# Mutations in a minibinder for dynein light chain roadblock-type 2

The target is dynein light chain roadblock-type 2 from Caligus: MMLVEEMEEKFNRIVSHTRNEDVLGGLIIDEEGSVIKSSLDNKLTETYADFLAELVGSARKLFKNIEDDVTFLRYSTKKFNVMIALDKNFLFIVLTSSYIVASN

The starting design is a 72-residue minibinder: ENAFQRLSPEDQQIIIDAKEATEAELEEEMEENGEEEYSSDQEARFYRALRRLHKKLGFTPNEFSDSVFHLQ

The two are predicted to dock like this:
């Protein structure tokens, strides 16, 4: 069936459209933090899956109280920029490096 | 060689059977509801069921992803 192929296409679009030298990878999880697909290593995948599911759940709860819905979240840390597209039961996530790469 | 290919033939068959059984259940629901596409909830149930099974078999998240997206 086509279920898995459609998810793979969505993942490839996210990673391809953010294909910059700073892109570390992509991650798809469900709203509970269960990993669907990742181009990150296992440490980053496990660390971010649970954390981001909780973060998004809190954000959705806040805006649900005012009859709104979150469609996109972005935040930055010293190490990473994290962009999250929210699509019903799934989170489509791209990580980029916060470090400036002046030359490679 | 991915993590699925390293499994015994018996464990490989367990995963294939679960995938097919879950897909069959979801397709039956679609038919009962008159739908032509999987809903987001059905997609989530599919991946959750398979992730749970792979976790019992000791798969890491990335090994699970490799297994599911290369099952053909």
């Amino acid at each position: 069936m086509m279920l898995v192929e459609e998810m793979e296409e969505k993942f490839n679009r996210i990673v391809s459209h953010t294909r910059n030298e700073d892109v570390l990878g992509g991650l798809i999880i469900d709203e509970e933090g269960s990993v669907i697909k990742s181009s990150l290593d296992n440490k980053l995948t496990e660390t971010y899956a649970d954390f981001l599911a909780e973060l998004v759940g809190s954000a959705r709860k806040l805006f649900k109280n005012i009859e709104d819905d979150v469609t996109f979240l972005r935040y930055s840390t010293k190490k990473f920029n994290v962009m999250i597209a929210l699509d019903k039961n799934f989170l489509f996530i791209v990580l980029t490096s916060s470090y400036i790469v002046a030359s490679n | 060689e991915n993590a699925f290919q390293r499994l015994s033939p018996e464990d490989q068959q367990i995963i294939i059977d679960a995938k097919e059984a879950t897909e069959a259940e979801l397709e039956e629901e679609m038919e009962e509801n008159g739908e032509e596409e999987y809903s987001s909830d059905q997609e989530a149930r599919f991946y959750r069921a398979l992730r749970r099974l792979h976790k019992k078999l000791g798969f890491t998240p990335n090994e699970f992803s490799d297994s599911v997206f290369h099952l053909q």

The site spans the target's N-terminal residues, the stretch from D30 to E46, and D87 to F90. The binder meets it mainly with its second and third helices. Every structure and outcome here is a computational prediction, not a laboratory measurement. Each mutant is compared with its parent, the best design up to that point.

## E23D and E43L

Binder E23, in helix 1, only grazes target M1. Binder E43, in helix 2, rests against target L3 and F90, near the like charge of E6. Under these mutations, predicted binding is much worse. The mutant cannot be placed reliably on the target, so any benefit from removing the charge repulsion goes unseen.

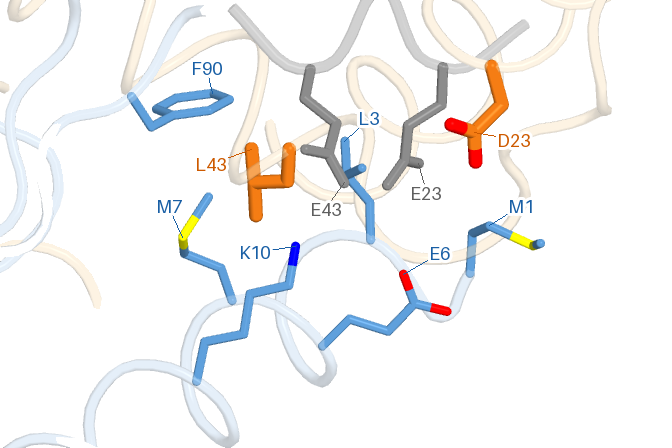
E43L and E23D overlaid on the parent's pose near target M1, L3, E6 and F90, with old side chains gray, new ones orange and target residues blue. Dashes in these pictures mark polar contacts in a single prediction; some don't hold up in repeat predictions, and the text doesn't count them.

## E23D and S65E

The same shortening of E23 accompanies a mutation of helix 3's S65, which hydrogen-bonds to the backbone of target I36. Predicted binding goes down sharply, and the binder's position is uncertain. Glutamate is probably too long to replace a serine so close to the target backbone, and it normally cannot donate a hydrogen bond.

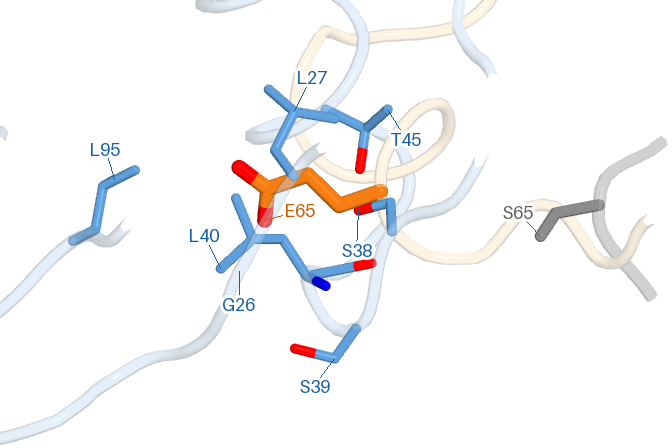
S65E overlaid on the parent's pose near target S38, L40 and T45.

## E23S and S40E

Binder E23 loses its charge, while S40, which touches target K88 and hydrogen-bonds to both the backbone and side chain of N89, gains one. With these introduced, computed affinity falls steeply and no dependable complex emerges. The loop may need a compact hydroxyl here, although E23 has also changed in every mutant so far.

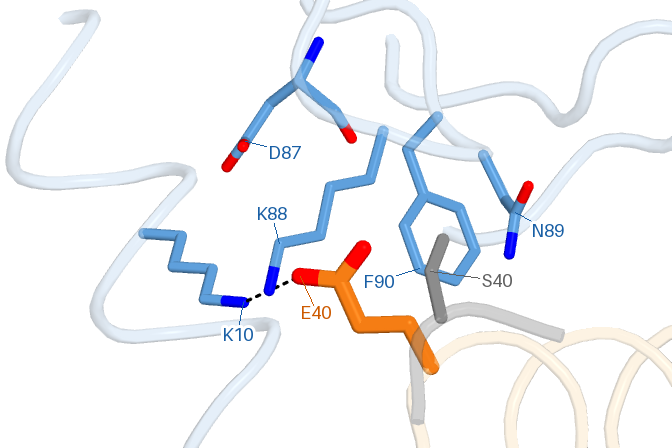
S40E beside target D87, K88, N89 and F90.

## F46Y and F64Y

Two binder phenylalanines gain hydroxyls: F46, lying against target L3 and V4, and F64, which brushes V35 and I36. This variant is likely to bind far less avidly than the parent. Its placement is unresolved. Burying an unpaired hydroxyl can be costly, but the pair does not reveal whether either site pays that cost.

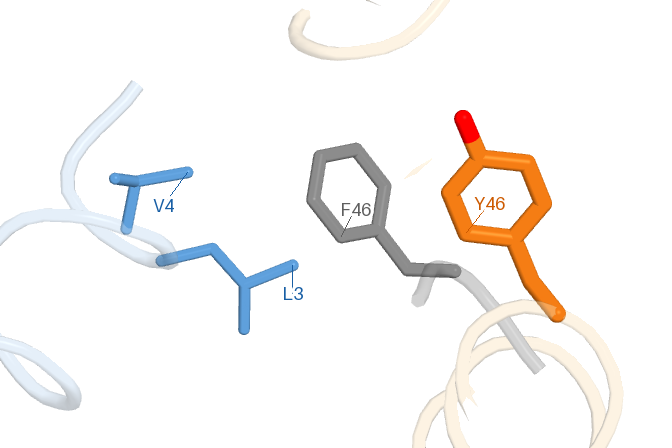
F46Y overlaid on the parent's pose beside target L3 and V4.

## R48F and P61I

Binder R48 forms a salt bridge with target E32, and P61, early in helix 3, sits against target V35 and E46. The expectation is that these mutations greatly weaken binding. No trustworthy arrangement is found. Phenylalanine cannot keep the salt bridge, and losing proline may disturb the start of the helix.

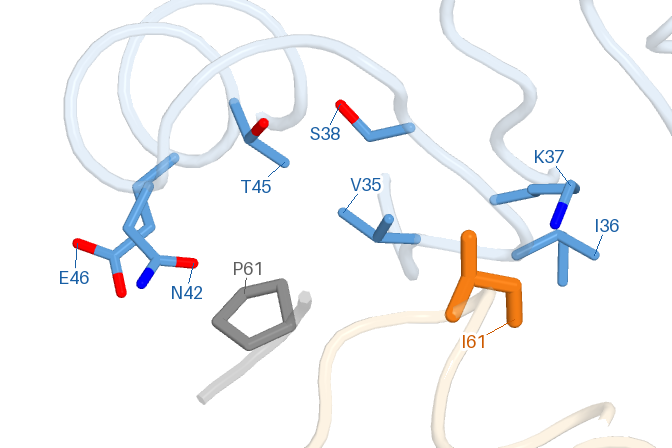
P61I overlaid on the parent's pose near target V35, N42, T45 and E46.

## E43D and V68A

Both mutations shorten a binder side chain: E43, against target L3 and F90, and V68, at the fringe of target V4. In this variant, the binder's modelled hold is much weaker, and its location is in doubt. Aspartate keeps the charge, so glutamate's reach may matter, unless the cost lies with V68A.

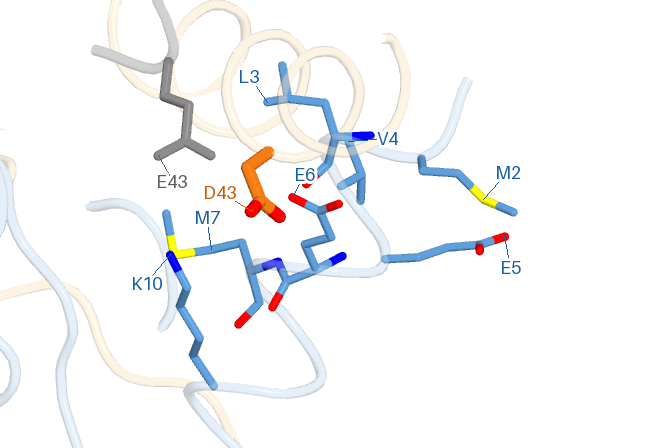
E43D overlaid on the parent's pose near target L3, E6 and M7.

## F46V and F64W

Binder F46 gives up the ring that meets target L3 and V4, while F64, marginal to V35 and I36, grows larger. Under this pair, predicted binding is far worse, with no settled geometry. Valine could leave a gap, or tryptophan could crowd its neighbors. The starting design remains the parent.

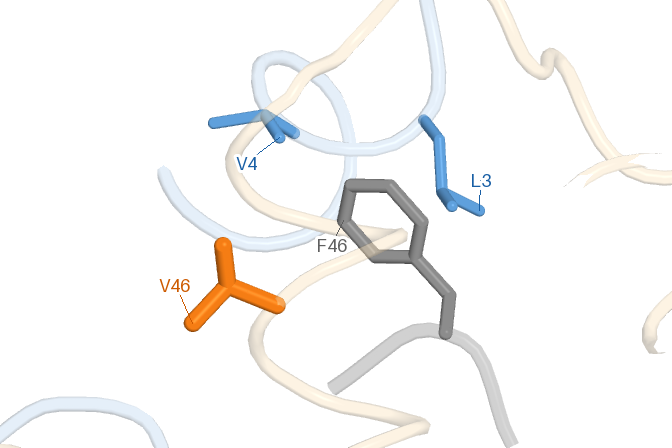
F46V overlaid on the parent's pose beside target L3 and V4.

## D41E and R51Y

Binder D41 hydrogen-bonds to target N89 through both backbone and side chain, while R51 makes only glancing contact with target S34 and V35. Predicted binding goes up markedly, and this mutant becomes the parent.

E41 keeps only the backbone bond, but Y51 now lies firmly against S34 and V35. Binder R48 adds a salt bridge to target D30 and closer contact with E32, and binder A44 shifts from target N89 to F90. Binder Y38 leaves target L3, and E43 no longer sits near the charge of target E6. A flat ring plausibly covers S34 and V35 better than flexible arginine, though the two mutations' contributions cannot be separated.

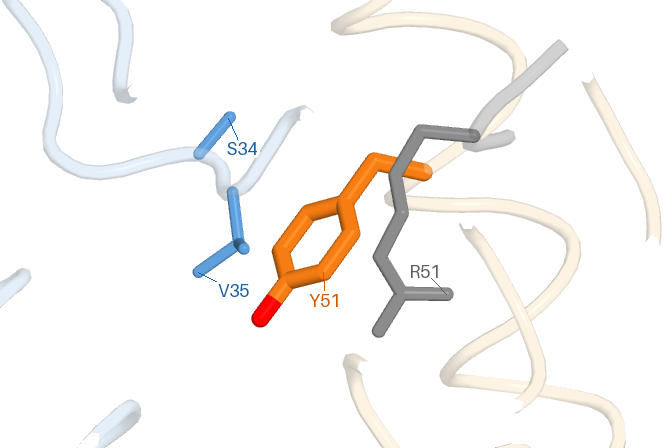
R51Y beside target S34 and V35.

## A44K and R48T

Binder A44 touches target F90, while R48 pairs with target D30 and E32 and leans on S34. With both replaced, computed affinity drops heavily and the complex is no longer well defined. Threonine lacks the length and charge to bridge the acids, and lysine may not fit the alanine's space.

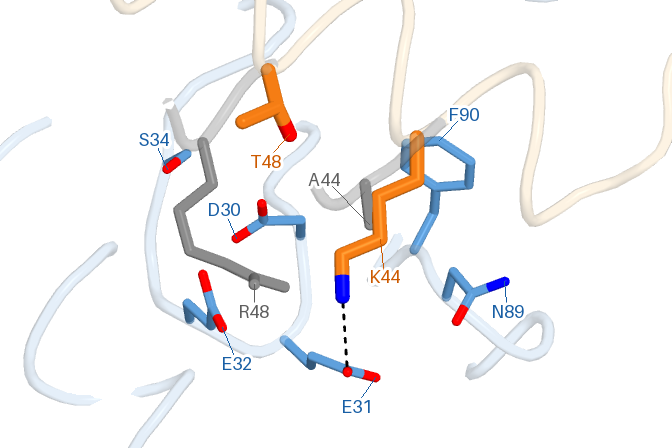
A44K and R48T near target D30, E32, S34 and F90.

## F46Y and F69I

In the present parent, binder F46 touches target M1, and F69 covers target V4, M7 and I36. The variant is expected to bind far more avidly, and both mutations are carried forward.

Y46 still meets M1, while I69 keeps only V4. The gains lie elsewhere: binder Y47 leaves target F90 but now contacts V4 and hydrogen-bonds to its backbone, and binder S65 reaches target K37. A smaller residue at 69 may let the target's N-terminus settle against Y47. F46Y also appeared in a much poorer mutant, so that earlier loss may reflect F64Y or the different parent.

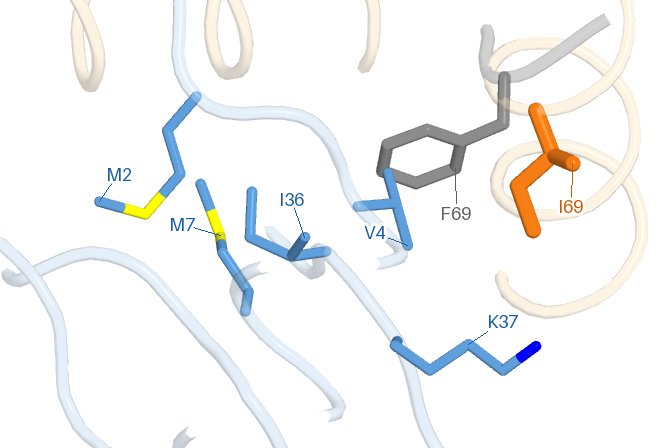
F69I near target V4, M7, I36 and K37.

## E43M and I69F

Binder E43 now lies against target M1, M2 and F90 and hydrogen-bonds to the M2 backbone. Binder I69, which touches target V4, reverts to phenylalanine. The prediction is that this weakens binding substantially.

M43 retains only F90, and F69 meets target K37 instead of V4. Binder Q72 also loses its contact with target L3 and its bond to the V4 backbone. The binder appears to release the target's N-terminus from two sides.

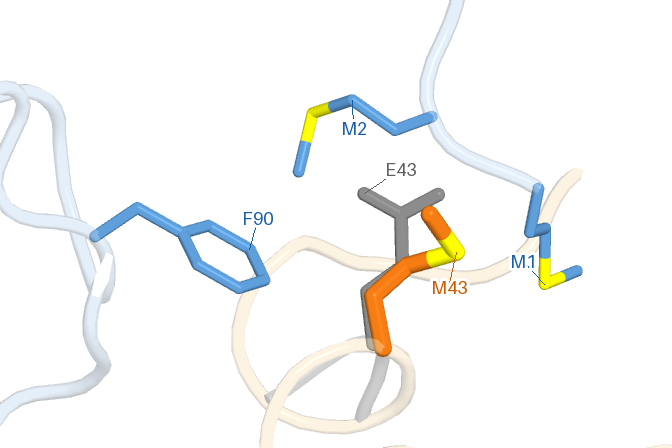
E43M beside target M1, M2 and F90.

## E43V and Y51R

Valine replaces binder E43 at target M1, M2 and F90, and Y51, on target S34 and V35, returns to arginine. In this variant, the predicted hold is far weaker and the binding mode is unclear. Valine cannot make glutamate's hydrogen bond, and arginine previously made little contact here, so either could contribute.

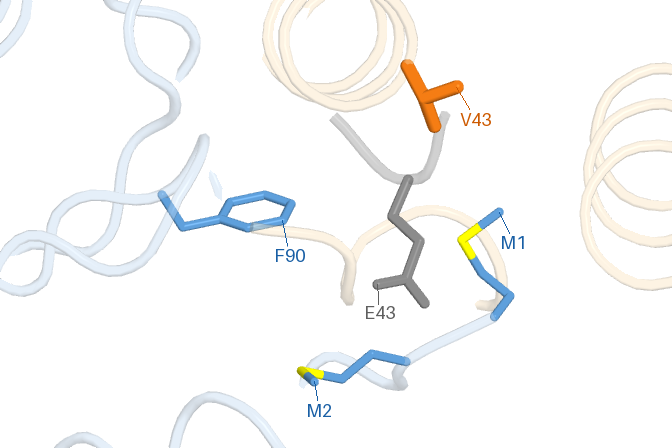
E43V overlaid on the parent's pose beside target M1, M2 and F90.

## R48K and F64N

Binder R48, the partner of target D30 and E32, becomes another cation, while F64, at the edge of target V35 and I36, becomes polar. Under these mutations, modelled binding is much worse, and no placement is convincing. Lysine may span two acids less well than arginine's broad guanidinium group. Alternatively, F64 may support the binder's own fold.

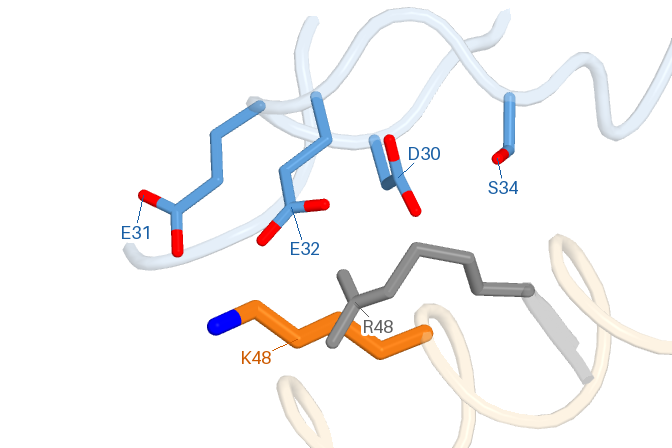
R48K overlaid on the parent's pose near target D30, E32 and S34.

## E43A and Y46F

Both binder residues touch target M1, and E43 also engages M2 and F90. Predicted binding declines steeply, leaving no reliable structure to inspect. Alanine removes most of the glutamate's surface along with its hydrogen bond, a plausible cause that leaves the value of the Y46 hydroxyl open.

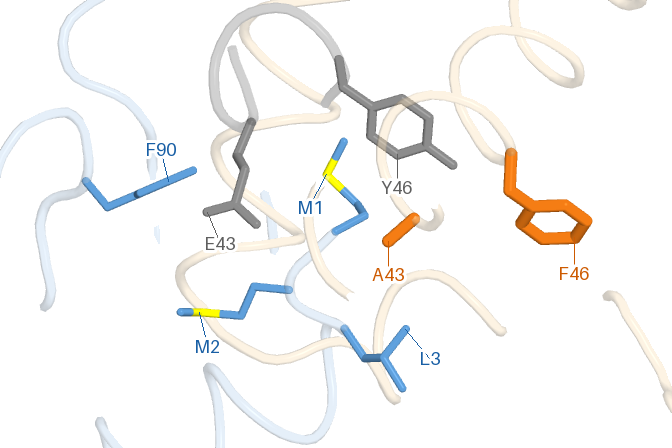
Y46F and E43A overlaid on the parent's pose near target M1, M2, L3 and F90.

## L26G and Q72M

Binder L26, in helix 1, skims target M1. The terminal Q72 contacts target L3 and hydrogen-bonds to the V4 backbone. With these mutations introduced, expected affinity falls a long way, and the binder's orientation is undetermined. Glycine may destabilize the helix, while methionine lacks glutamine's hydrogen-bonding amide.

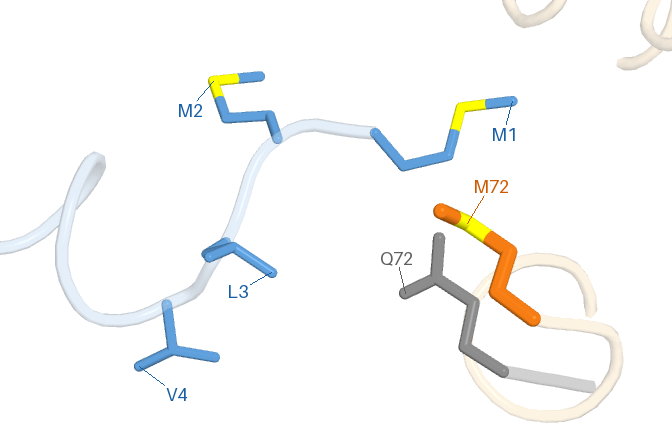
Q72M beside target M1, M2, L3 and V4.

## I16L and E43M

Binder I16 has no persistent contact with the target, whereas E43 touches target M1, M2 and F90 and bonds to the M2 backbone. This variant is predicted to bind far less avidly than the parent.

L16 likewise stays off the interface. M43 touches all three residues but loses the hydrogen bond. Binder Y47 trades target M1 and its V4 backbone bond for F90, and binder N62 fits less closely against target N42. Unless I16L acts through the fold, this suggests that nonpolar contact cannot replace the glutamate. Every replacement tried at 43 gives up either its carboxylate or its length.

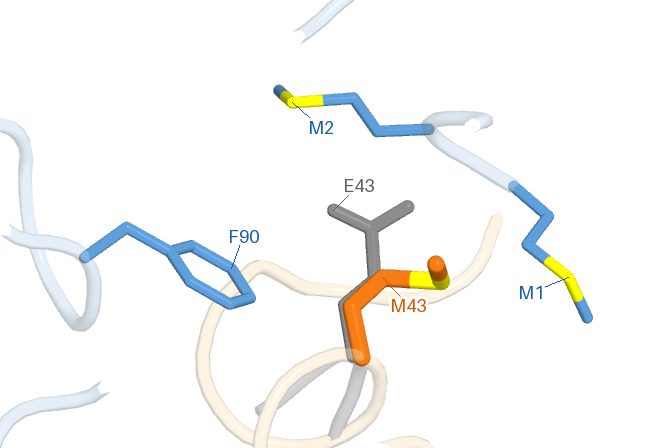
E43M next to target M1, M2 and F90.

## Y51D and R52Q

Binder Y51 covers target S34 and V35, and R52 forms a salt bridge with target E32. The calculation suggests that these mutations weaken binding greatly, and it yields no credible complex. Together they remove a ring and a cation and add negative charge near an acidic patch, all of which could be unfavorable.

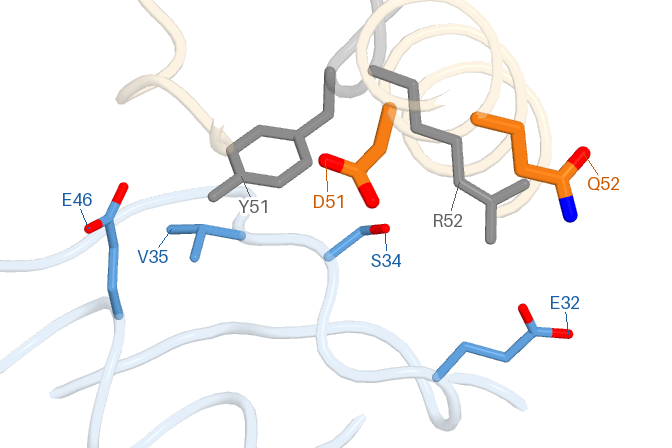
Y51D and R52Q overlaid on the parent's pose near target E32, S34, V35 and E46.

## The resulting design and its interface

The best design overall carries D41E, F46Y, R51Y and F69I: ENAFQRLSPEDQQIIIDAKEATEAELEEEMEENGEEEYSSEQEARYYRALYRLHKKLGFTPNEFSDSVIHLQ

Its interface is modelled with confidence, and its predicted binding is far better than that of the starting design.

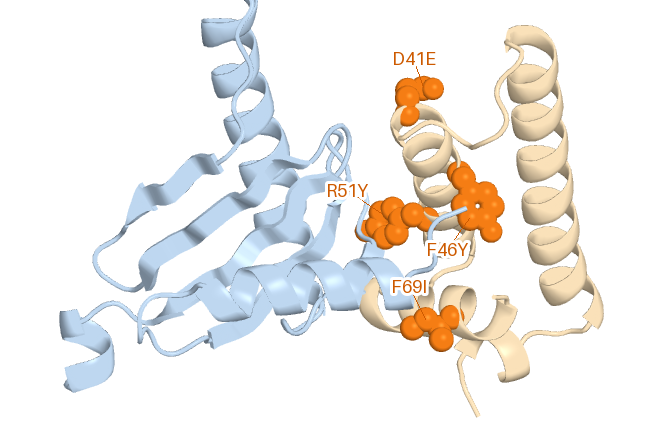
The whole final complex, with the target pale blue, the binder pale orange and side chains that differ from the start as orange spheres.

At the target's N-terminus, the predictions favor nonpolar contact combined with hydrogen bonds to the backbone. Binder E43 bonds to target M2, Y47 to M2 and V4, and Q72 to V4. Binder Y47 also covers target M1, M7 and I36, with an aromatic residue at 46 against M1 and the smaller isoleucine at 69 against V4.

Along the rest of helix 2, they favor small binder residues at 40 and 44 against target K88 to F90, arginines at 48 and 52 facing target D30 and E32, and tyrosine at 51 over target S34 and V35. Around helix 3, binder T60 and N62 bond to target N42, P61 rests on V35 and E46, and S65 bonds to the I36 backbone. T60, N62 and Y47 are never mutated, so their importance is inferred from contacts alone.

The predictions disfavor shortening binder E43 or making it hydrophobic, replacing R48 even with lysine, putting long charged residues at 40, 44 or 65, and losing the ring at 51. Mutants at the lightly contacting E23 and F64 also fare poorly. Because all mutations come in pairs, these preferences are better established for the combinations than for any single position.